# Antibody recognition of an ArnR1-like winged helix domain

A surface that mixes charged side chains with exposed aromatic rings poses a double problem: a binder must cover the rings while compensating nearby charges for the water they lose. Such a site occurs on the ArnR1-like winged helix-turn-helix domain-containing protein from unclassified Candidatus Bathyarchaeota, here the target of an antibody Fv. All structures and binding outcomes are predictions, with no affinity measurements behind them.

Target sequence: MRPRRRSRLEILYLILKSCEKGASKTQITYDARINFRISMQYLNLLEERNLVQTQQVGDRSIYKLTEKGSLLLHHLEEAVKLLQADGIPLPGGASTEG

Starting Fv: VH: EVQLVQSGAEVKKPGESLKISCKGSGYTFTDYWIGWVRQMPGKGLEWMGIIFPDDGVTRYSPSFQGQVTISADKSITTAYLQWSSLKASDTAMYYCARAEEEGDPSVLGLWGQGTLVTVSS VL: DIVMTQTPLSSPVTLGQPASISCRSSQSSILINFDGYLSWLQQRPGQPPRLLIYEGSNRASGVPDRFSGSGAGTDFTLKISRVEAEDVGVYYCMQTMKGPFTFGGGTKVEIK

The two are predicted to dock like this:
């Protein structure tokens, strides 16, 4: 299959959202609708930036948000709300991608 | 040949348990998501949930969470759908489907033949 | 949950004529390119579903070029340019943009 056209911000948002309650790499891959290679690329970056942290639970590594990561997720959620509020169409909104 | 082969039709009574199977062959079973889809008689398709057989991670539709269990046995390349207590409303055709790409759940490209489950008094 | 609304519910078509099936999503996003997560499935009478189109417009292996998918945002279309007898069945759109994955209600294509 060819790569999907997706913004890096969307992928970041979905990964952070998946990590909110703690998630394994497989769960994150599903929740963000990506593959394992992309999951590891983002998780390595997020860990490097202290936005997620790894906790070993049994045989699995669980990724959880740090305090900094939780703050980032909150700001992304607020930005999305402001851009999509009350169904008011944004310039280039629902009809821009093909 | 890459294929999914499901277990045969079942006729059950309400309250009985049931476990139906989906055997994958011709590919690396642990590399691909397997989803389950319900089709009630004369109705459309409903996504029930999905499993990654390598580590057993599952995700369920909220409509089916707590109603069924999705599992896999990678040693015999088989995914399962099971009920602890069947209801008459569980009468339906059940399909398993494999994702098209390794590790990517987004496209269900390979479908099993279906398992008809009939639950009646 | 994302609701996928298909129209029409039934599409009787004269053999050799085109058919057009619409699918509309209940949600859109400026962050998410929805067409990368839209599939079309065909279910012939008595058969399991079969993948026709993935990622909005890509034909699956073995699917004739008379099938085409298009659309953007929340509105998607499956077209059959010249309907053949073997095209009788029910067609479903499916979104995988957001869990839970959901199907449209189906469109029955039949020869009149």
């Amino acid at each position: 299959m060819r790569p999907r056209r997706r913004s890096r911000l969307e992928i970041l948002y979905l990964i952070l959202k998946s990590c909110e309650k703690g998630a394994s790499k497989t769960q994150i891959t599903y929740d963000a609708r990506i593959n394992f290679r992309i999951s590891m690329q983002y998780l390595n970056l997020l860990e490097e930036r202290n936005l997620v942290q790894t906790q070993q639970v049994g045989d699995r590594s669980i990724y959880k948000l740090t305090e900094k990561g939780s703050l980032l997720l909150h700001h992304l959620e607020e930005a999305v709300k402001l851009l999509q509020a009350d169904g008011i169409p944004l310039p280039g909104g629902a009809s821009t991608e093909g | 040949e890459v294929q999914l082969v499901q277990s045969g039709a079942e006729v059950k009574k309400p309250g009985e348990s049931l476990k139906i199977s989906c055997k994958g062959s011709g590919y690396t079973f642990t590399d691909y998501w397997i989803g389950w889809v319900r089709q009630m008689p004369g109705k459309g398709l409903e996504w029930m949930g999905i499993i990654f057989p390598d580590d057993g991670v599952t995700r369920y539709s909220p409509s089916f969470q707590g109603q069924v269990t999705i599992s896999a046995d990678k040693s015999i390349t088989t995914a399962y759908l099971q009920w602890s207590s069947l209801k008459a409303s569980d009468t339906a055709m059940y399909y398993c489907a494999r994702a098209e790409e390794e590790g990517d759940p987004s496209v269900l490209g390979l479908w099993g033949q279906g398992t008809l489950v009939t639950v009646s008094s | 949950d994302i609701v996928m609304t298909q129209t029409p519910l039934s599409s009787p078509v004269t053999l050799g004529q085109p058919a057009s099936i619409s699918c509309r999503s209940s949600q859109s996003s400026i962050l998410i390119n929805f067409d990368g997560y839209l599939s079309w499935l065909q279910q012939r009478p008595g058969q399991p579903p079969r993948l026709l189109i993935y990622e909005g417009s890509n034909r699956a292996s073995g699917v004739p070029d008379r099938f085409s998918g298009s659309g953007a945002g929340t509105d998607f279309t499956l077209k059959i340019s010249r309907v053949e007898a073997e095209d009788v069945g029910v067609y479903y759109c499916m979104q995988t943009m957001k869990g839970p994955f959901t199907f449209g209600g189906g469109t029955k294509v039949e020869i009149k």

Numbering is sequential along each chain, and antibody residues are marked heavy or light. Initially, the heavy chain surrounds target Thr26 and Tyr30, while the light chain meets target Arg4, Arg6, Glu10 and Arg33. Each mutant is built on and compared with the template, the best design so far.

## Light I30M

Light Ile30, in CDR-L1, rests against target Leu83 and Leu90. With methionine there, predicted binding is essentially unchanged, and the template stays. Methionine touches the same leucines, suggesting that either hydrophobic side chain serves.

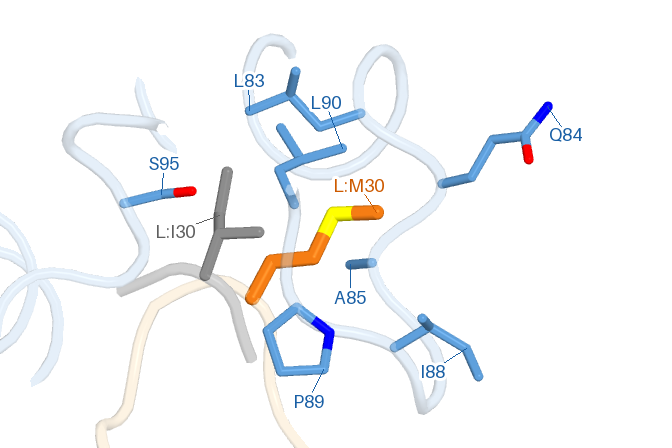
Light I30M, with the old side chain gray, the new one orange, and target residues including Leu83 and Leu90 blue. Dashes in these pictures mark polar contacts in a single prediction; the discussion ignores those that don't recur across predictions.

## Heavy D104S and light L31H

Serine replaces heavy Asp104, the CDR-H3 salt-bridge partner of target Arg4, and histidine replaces light Leu31, which touches target Glu10 and Val80. The mutant is predicted to bind better and becomes the template. In a shifted pose, the serine meets target Asn35, while the histidine has no lasting partner. The contacts, more lost than gained, do not explain the improvement.

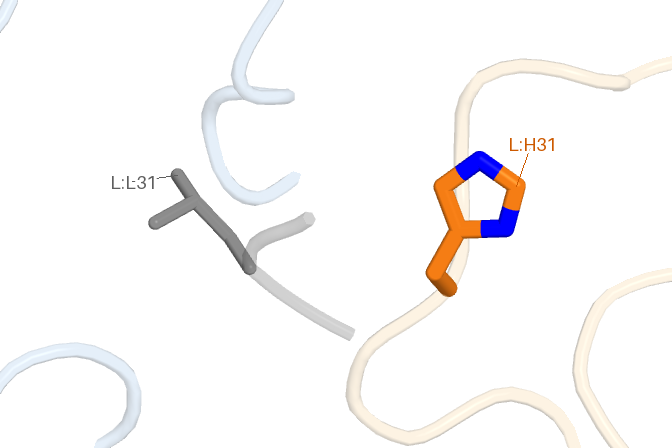
Light L31H, with the old binder overlaid on the new pose and no target residue near enough to draw.

## Heavy S104V and light S57L

Heavy Ser104, against target Asn35, becomes valine, and light Ser57, without a regular target contact, becomes leucine. This mutant is expected to be a weaker binder and is discarded. The pose moves, but valine still meets Asn35 and leucine gains no partner, leaving the cause unclear.

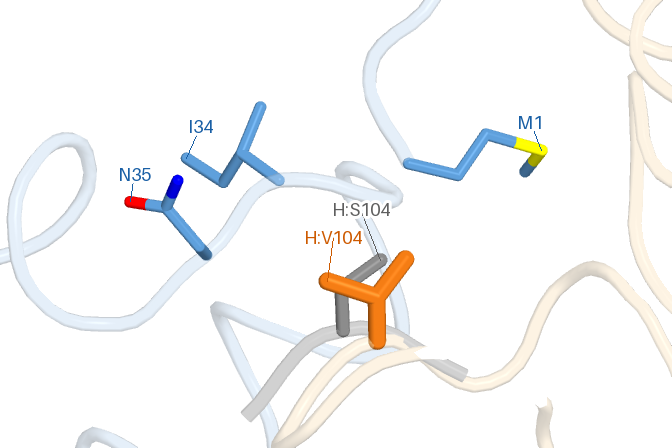
Heavy S104V beside target Met1, Ile34 and Asn35.

## Light F101E

Light Phe101 in CDR-L3 lies against target Tyr30. Glutamate in its place is predicted to stabilize the complex and is carried forward. It keeps that contact, hydrogen-bonds to Tyr30 and forms a salt bridge with target Arg33. A carboxylate suited to both neighbours probably outweighs the contacts that heavy Ser104 and light Met97 lose as the pose adjusts.

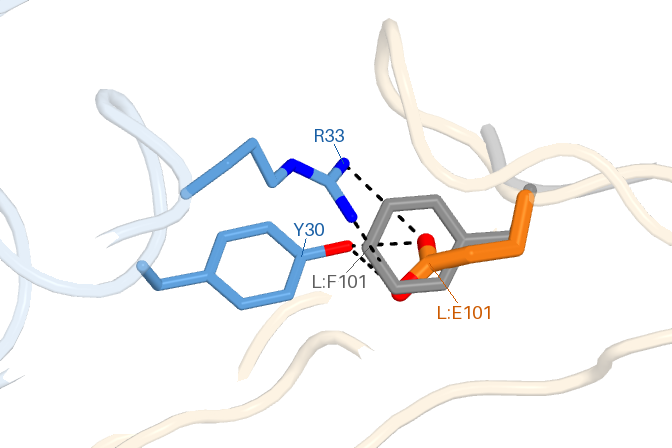
Light F101E with target Tyr30 and Arg33, the old binder overlaid on the new pose.

## Heavy D55T/P105Y

Heavy Asp55 hydrogen-bonds to target Thr26 and has a backbone hydrogen bond with target Arg60; heavy Pro105 touches target Tyr30. With threonine and tyrosine, respectively, the modelled interface deteriorates sharply, and neither is kept. Threonine retains Thr26 but loses Arg60, while tyrosine reaches Tyr30 and hydrogen-bonds to target Arg33. Losing proline's rigidity may disturb CDR-H3, although either mutation could be responsible.

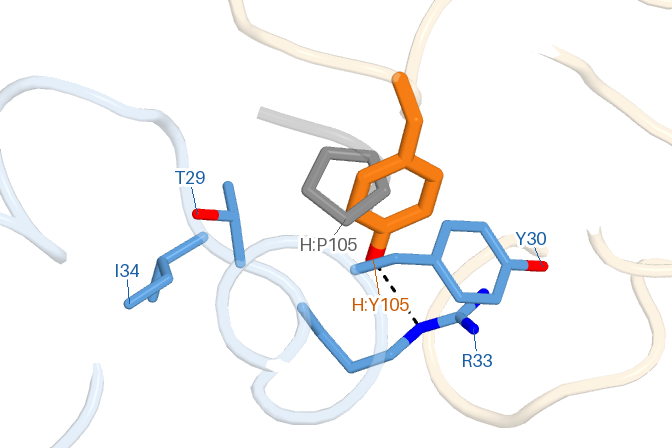
Heavy P105Y among target Thr29, Tyr30, Arg33 and Ile34.

## Light G36A

Light Gly36 in CDR-L1 only grazes target Arg4. Alanine leaves the antibody about as likely to bind, by the model, and the template stands. The added methyl group appears too short to engage Arg4 further.

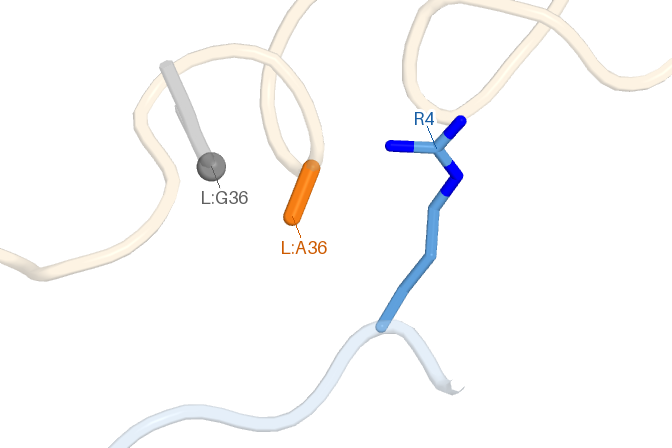
Light G36A near target Arg4.

## Heavy G103S and light G36Y

Heavy Gly103, which skims target Thr29 and Ile34 through Phe36, becomes serine, while light Gly36, at the edge of target Arg4, becomes tyrosine. The result is expected to be a stronger binder and is the new template.

The tyrosine lies along target Arg4, Arg5 and Arg6 and hydrogen-bonds to the backbone of the first two. Serine makes little contact, but the altered pose brings heavy Trp33, Glu102 and Ser104 to target Phe36, Asn35 and Arg33, respectively. The tyrosine's reach is a plausible contribution, though the mutations are not tested separately.

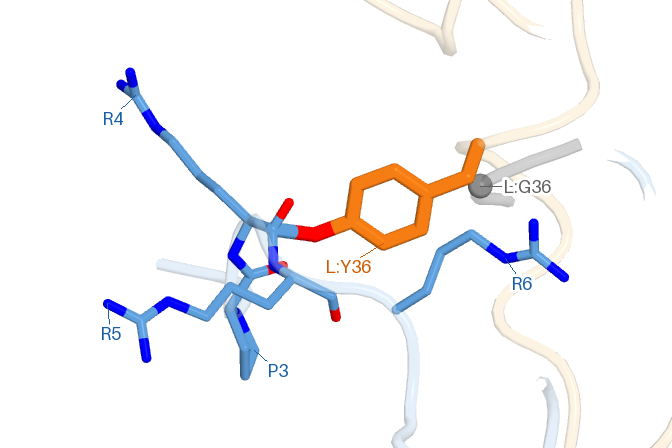
Light G36Y with target Pro3, Arg4, Arg5 and Arg6.

## Heavy F52R

Heavy Phe52 in CDR-H2 sits against target Thr26 and Phe36. Arginine here is predicted to destabilize the complex severely, so phenylalanine stays. Arginine touches the same residues, but the pose changes and the newly acquired heavy-chain contacts disappear, despite gains in CDR-L1. A flexible cation is probably a poor substitute for a ring beside Phe36.

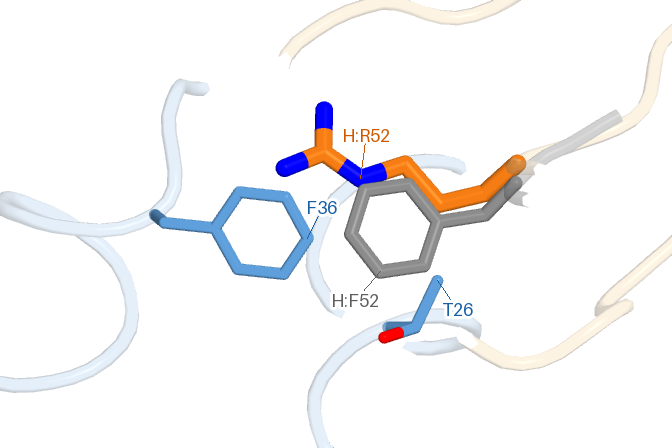
Heavy F52R beside target Thr26 and Phe36.

## Heavy V57I/R59K

Isoleucine replaces heavy Val57, which contacts target Thr26 and Gln27, and lysine replaces heavy Arg59, which touches target Tyr30 and pairs with target Asp31. The mutant is predicted to bind worse and is set aside. Both positions keep their packing, but the Asp31 salt bridge vanishes, along with some contacts elsewhere. Lysine may lack arginine's reach, although the bulkier isoleucine could also contribute.

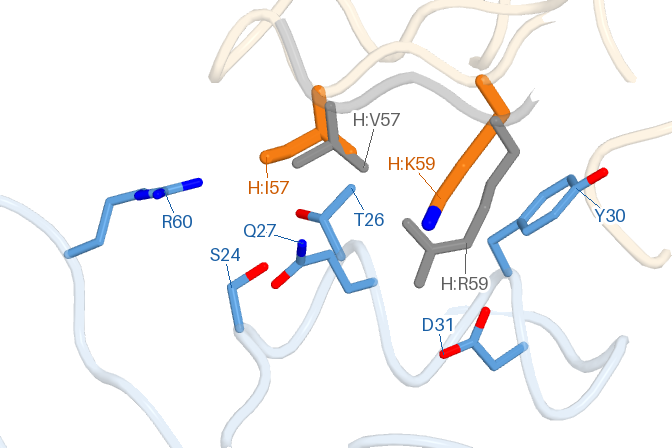
Heavy V57I/R59K with target residues including Thr26, Gln27, Tyr30 and Asp31.

## Heavy S104D and light H31L

Heavy Ser104, now against target Arg33 and Ile34, reverts to aspartate, and light His31, marginally near target Ser7 and Glu10, reverts to leucine. Predicted binding hardly moves, and the template is retained. Leucine settles among target Leu9, Glu10, Tyr13 and Val80, whereas aspartate makes only glancing contact. The earlier advantage of serine and histidine therefore seems to depend on the surrounding sequence.

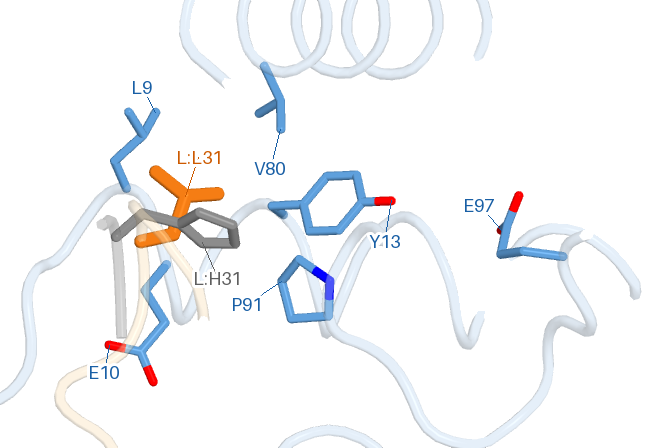
Light H31L with target residues including Leu9, Glu10, Tyr13 and Val80.

## Light M97L

Light Met97 in CDR-L3 now only brushes target Arg33. With leucine, the modelled interface is neither better nor worse, so the template remains. Leucine is equally peripheral, suggesting that this side chain contributes little.

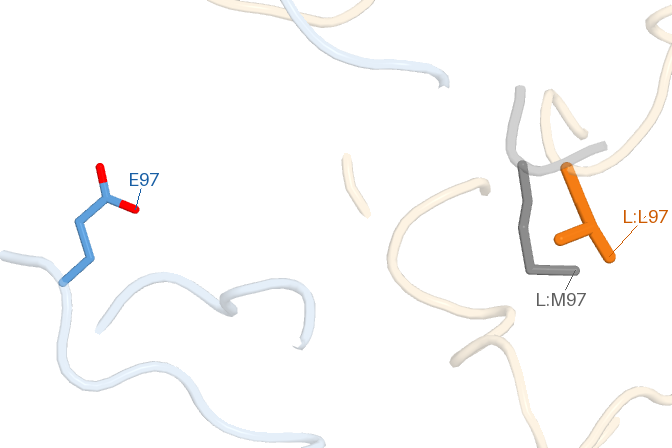
Light M97L with target Glu97.

## Heavy F52Y and light N33S

Heavy Phe52, against target Thr26 and Phe36, becomes tyrosine, and light Asn33, currently without a stable partner, becomes serine. Expected binding is similar, and neither mutation is adopted. Tyrosine preserves the ring's contacts, and serine adds a backbone hydrogen bond with target Glu10. Set beside the arginine mutant, this suggests a preference for aromatic character at heavy position 52.

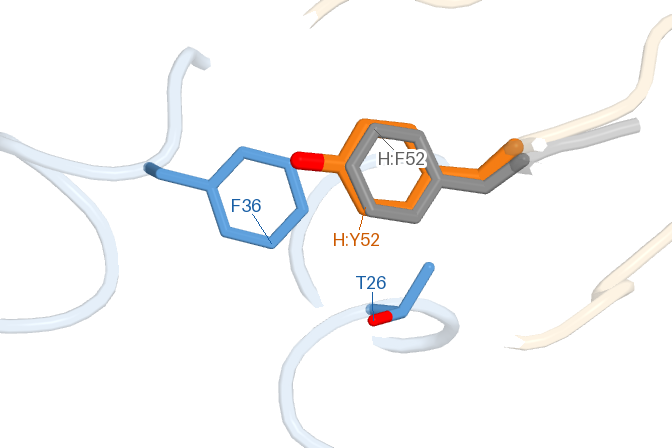
Heavy F52Y beside target Thr26 and Phe36.

## Heavy V57S and light Y37D

Serine replaces heavy Val57, next to target Thr26 and Gln27. Aspartate replaces light Tyr37, which hydrogen-bonds to target Arg6 and Glu10 and lies against target Arg6 and Arg33. By the model, this mutant is far less likely to bind, and it is dropped. Aspartate forms a salt bridge with Arg33 but gives up Arg6 and Glu10, serine scarcely reaches the target, and heavy Arg59 loses its salt bridge. The new charge pair apparently cannot offset losses across both chains.

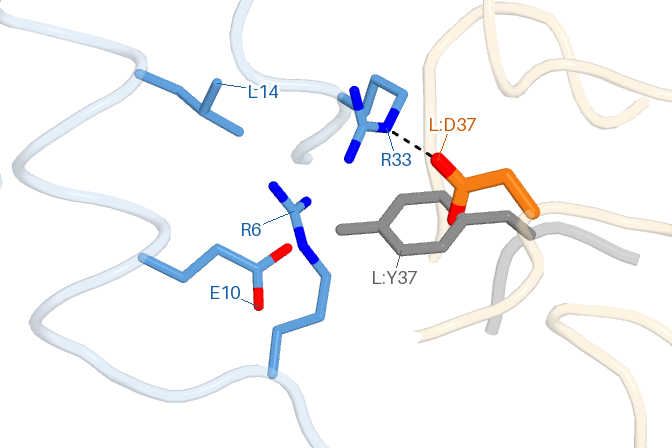
Light Y37D among target Arg6, Glu10, Leu14 and Arg33.

## Heavy P105F and light I32N

Heavy Pro105, on target Tyr30, becomes phenylalanine, and light Ile32, on target Glu10, becomes asparagine. The pair is predicted to bind much worse, leaving the template in place. Phenylalanine contacts target Tyr30 and Arg33, but asparagine disengages, and heavy Glu102 and Ser104 lose contacts. This again suggests that proline shapes CDR-H3, although it is never replaced alone.

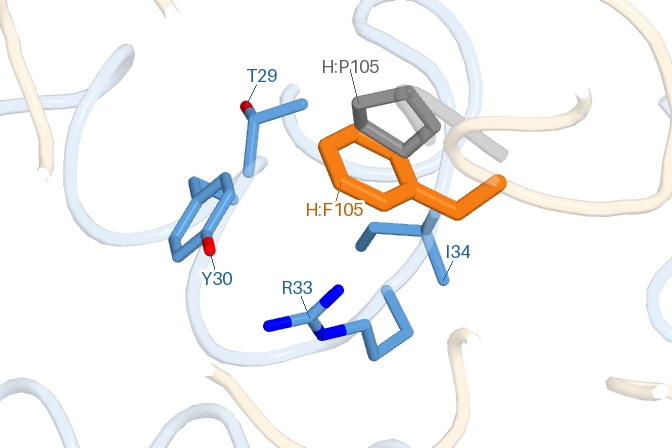
Heavy P105F with target Thr29, Tyr30, Arg33 and Ile34, the old binder overlaid on the new pose.

## Heavy E102S and light S28Q

Heavy Glu102, which has a backbone hydrogen bond with target Asn35, becomes serine, and the unengaged light Ser28 becomes glutamine. The complex is predicted to be about as stable, so the template holds. The hydrogen bond survives, presumably because it does not need the glutamate side chain, and glutamine finds no steady partner.

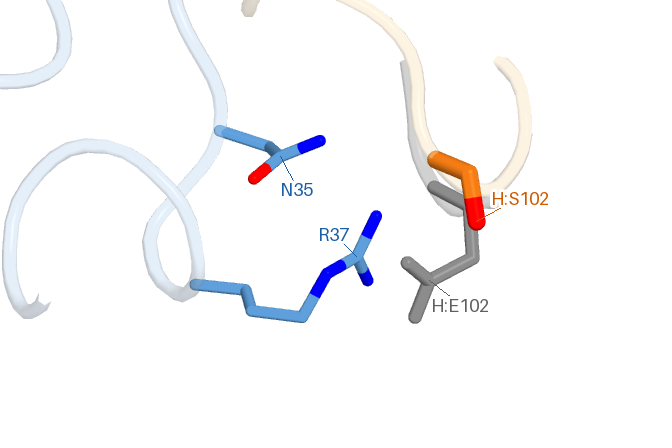
Heavy E102S near target Asn35 and Arg37.

## Heavy G103S/D104S and light L31H/G36Y/F101E

The best design overall carries these five mutations. It is predicted to bind far better than the starting Fv, with moderate confidence in the modelled interface.

Final Fv: VH: EVQLVQSGAEVKKPGESLKISCKGSGYTFTDYWIGWVRQMPGKGLEWMGIIFPDDGVTRYSPSFQGQVTISADKSITTAYLQWSSLKASDTAMYYCARAEEESSPSVLGLWGQGTLVTVSS VL: DIVMTQTPLSSPVTLGQPASISCRSSQSSIHINFDYYLSWLQQRPGQPPRLLIYEGSNRASGVPDRFSGSGAGTDFTLKISRVEAEDVGVYYCMQTMKGPETFGGGTKVEIK

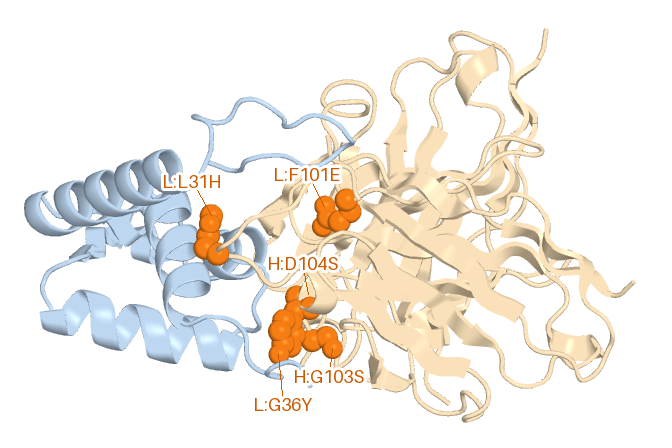
The final complex, with the target pale blue, the binder pale orange and side chains that differ from the start as orange spheres.

The predictions favor an aromatic and aliphatic cover over target Thr26, Tyr30 and Phe36, supplied by heavy Trp33, Trp47, Ile50, Val57, Pro105 and a ring at position 52. At its edges they favor matched polar partners: heavy Asp55 for target Thr26, heavy Arg59 for target Asp31, and light Glu101 for target Tyr30 and Arg33, the only gain isolated by a single mutation. The target's arginine-rich N-terminal segment appears to suit tyrosines at light positions 36 and 37, which combine packing with hydrogen bonding. Light positions 28, 30 and 97 and heavy position 102 tolerate the substitutions tried.

The predictions disfavor arginine at heavy position 52. On the less certain evidence of paired mutations, they also argue against aromatic replacements for heavy Pro105, lysine for heavy Arg59, and small polar or acidic residues in place of heavy Val57, light Ile32 or light Tyr37.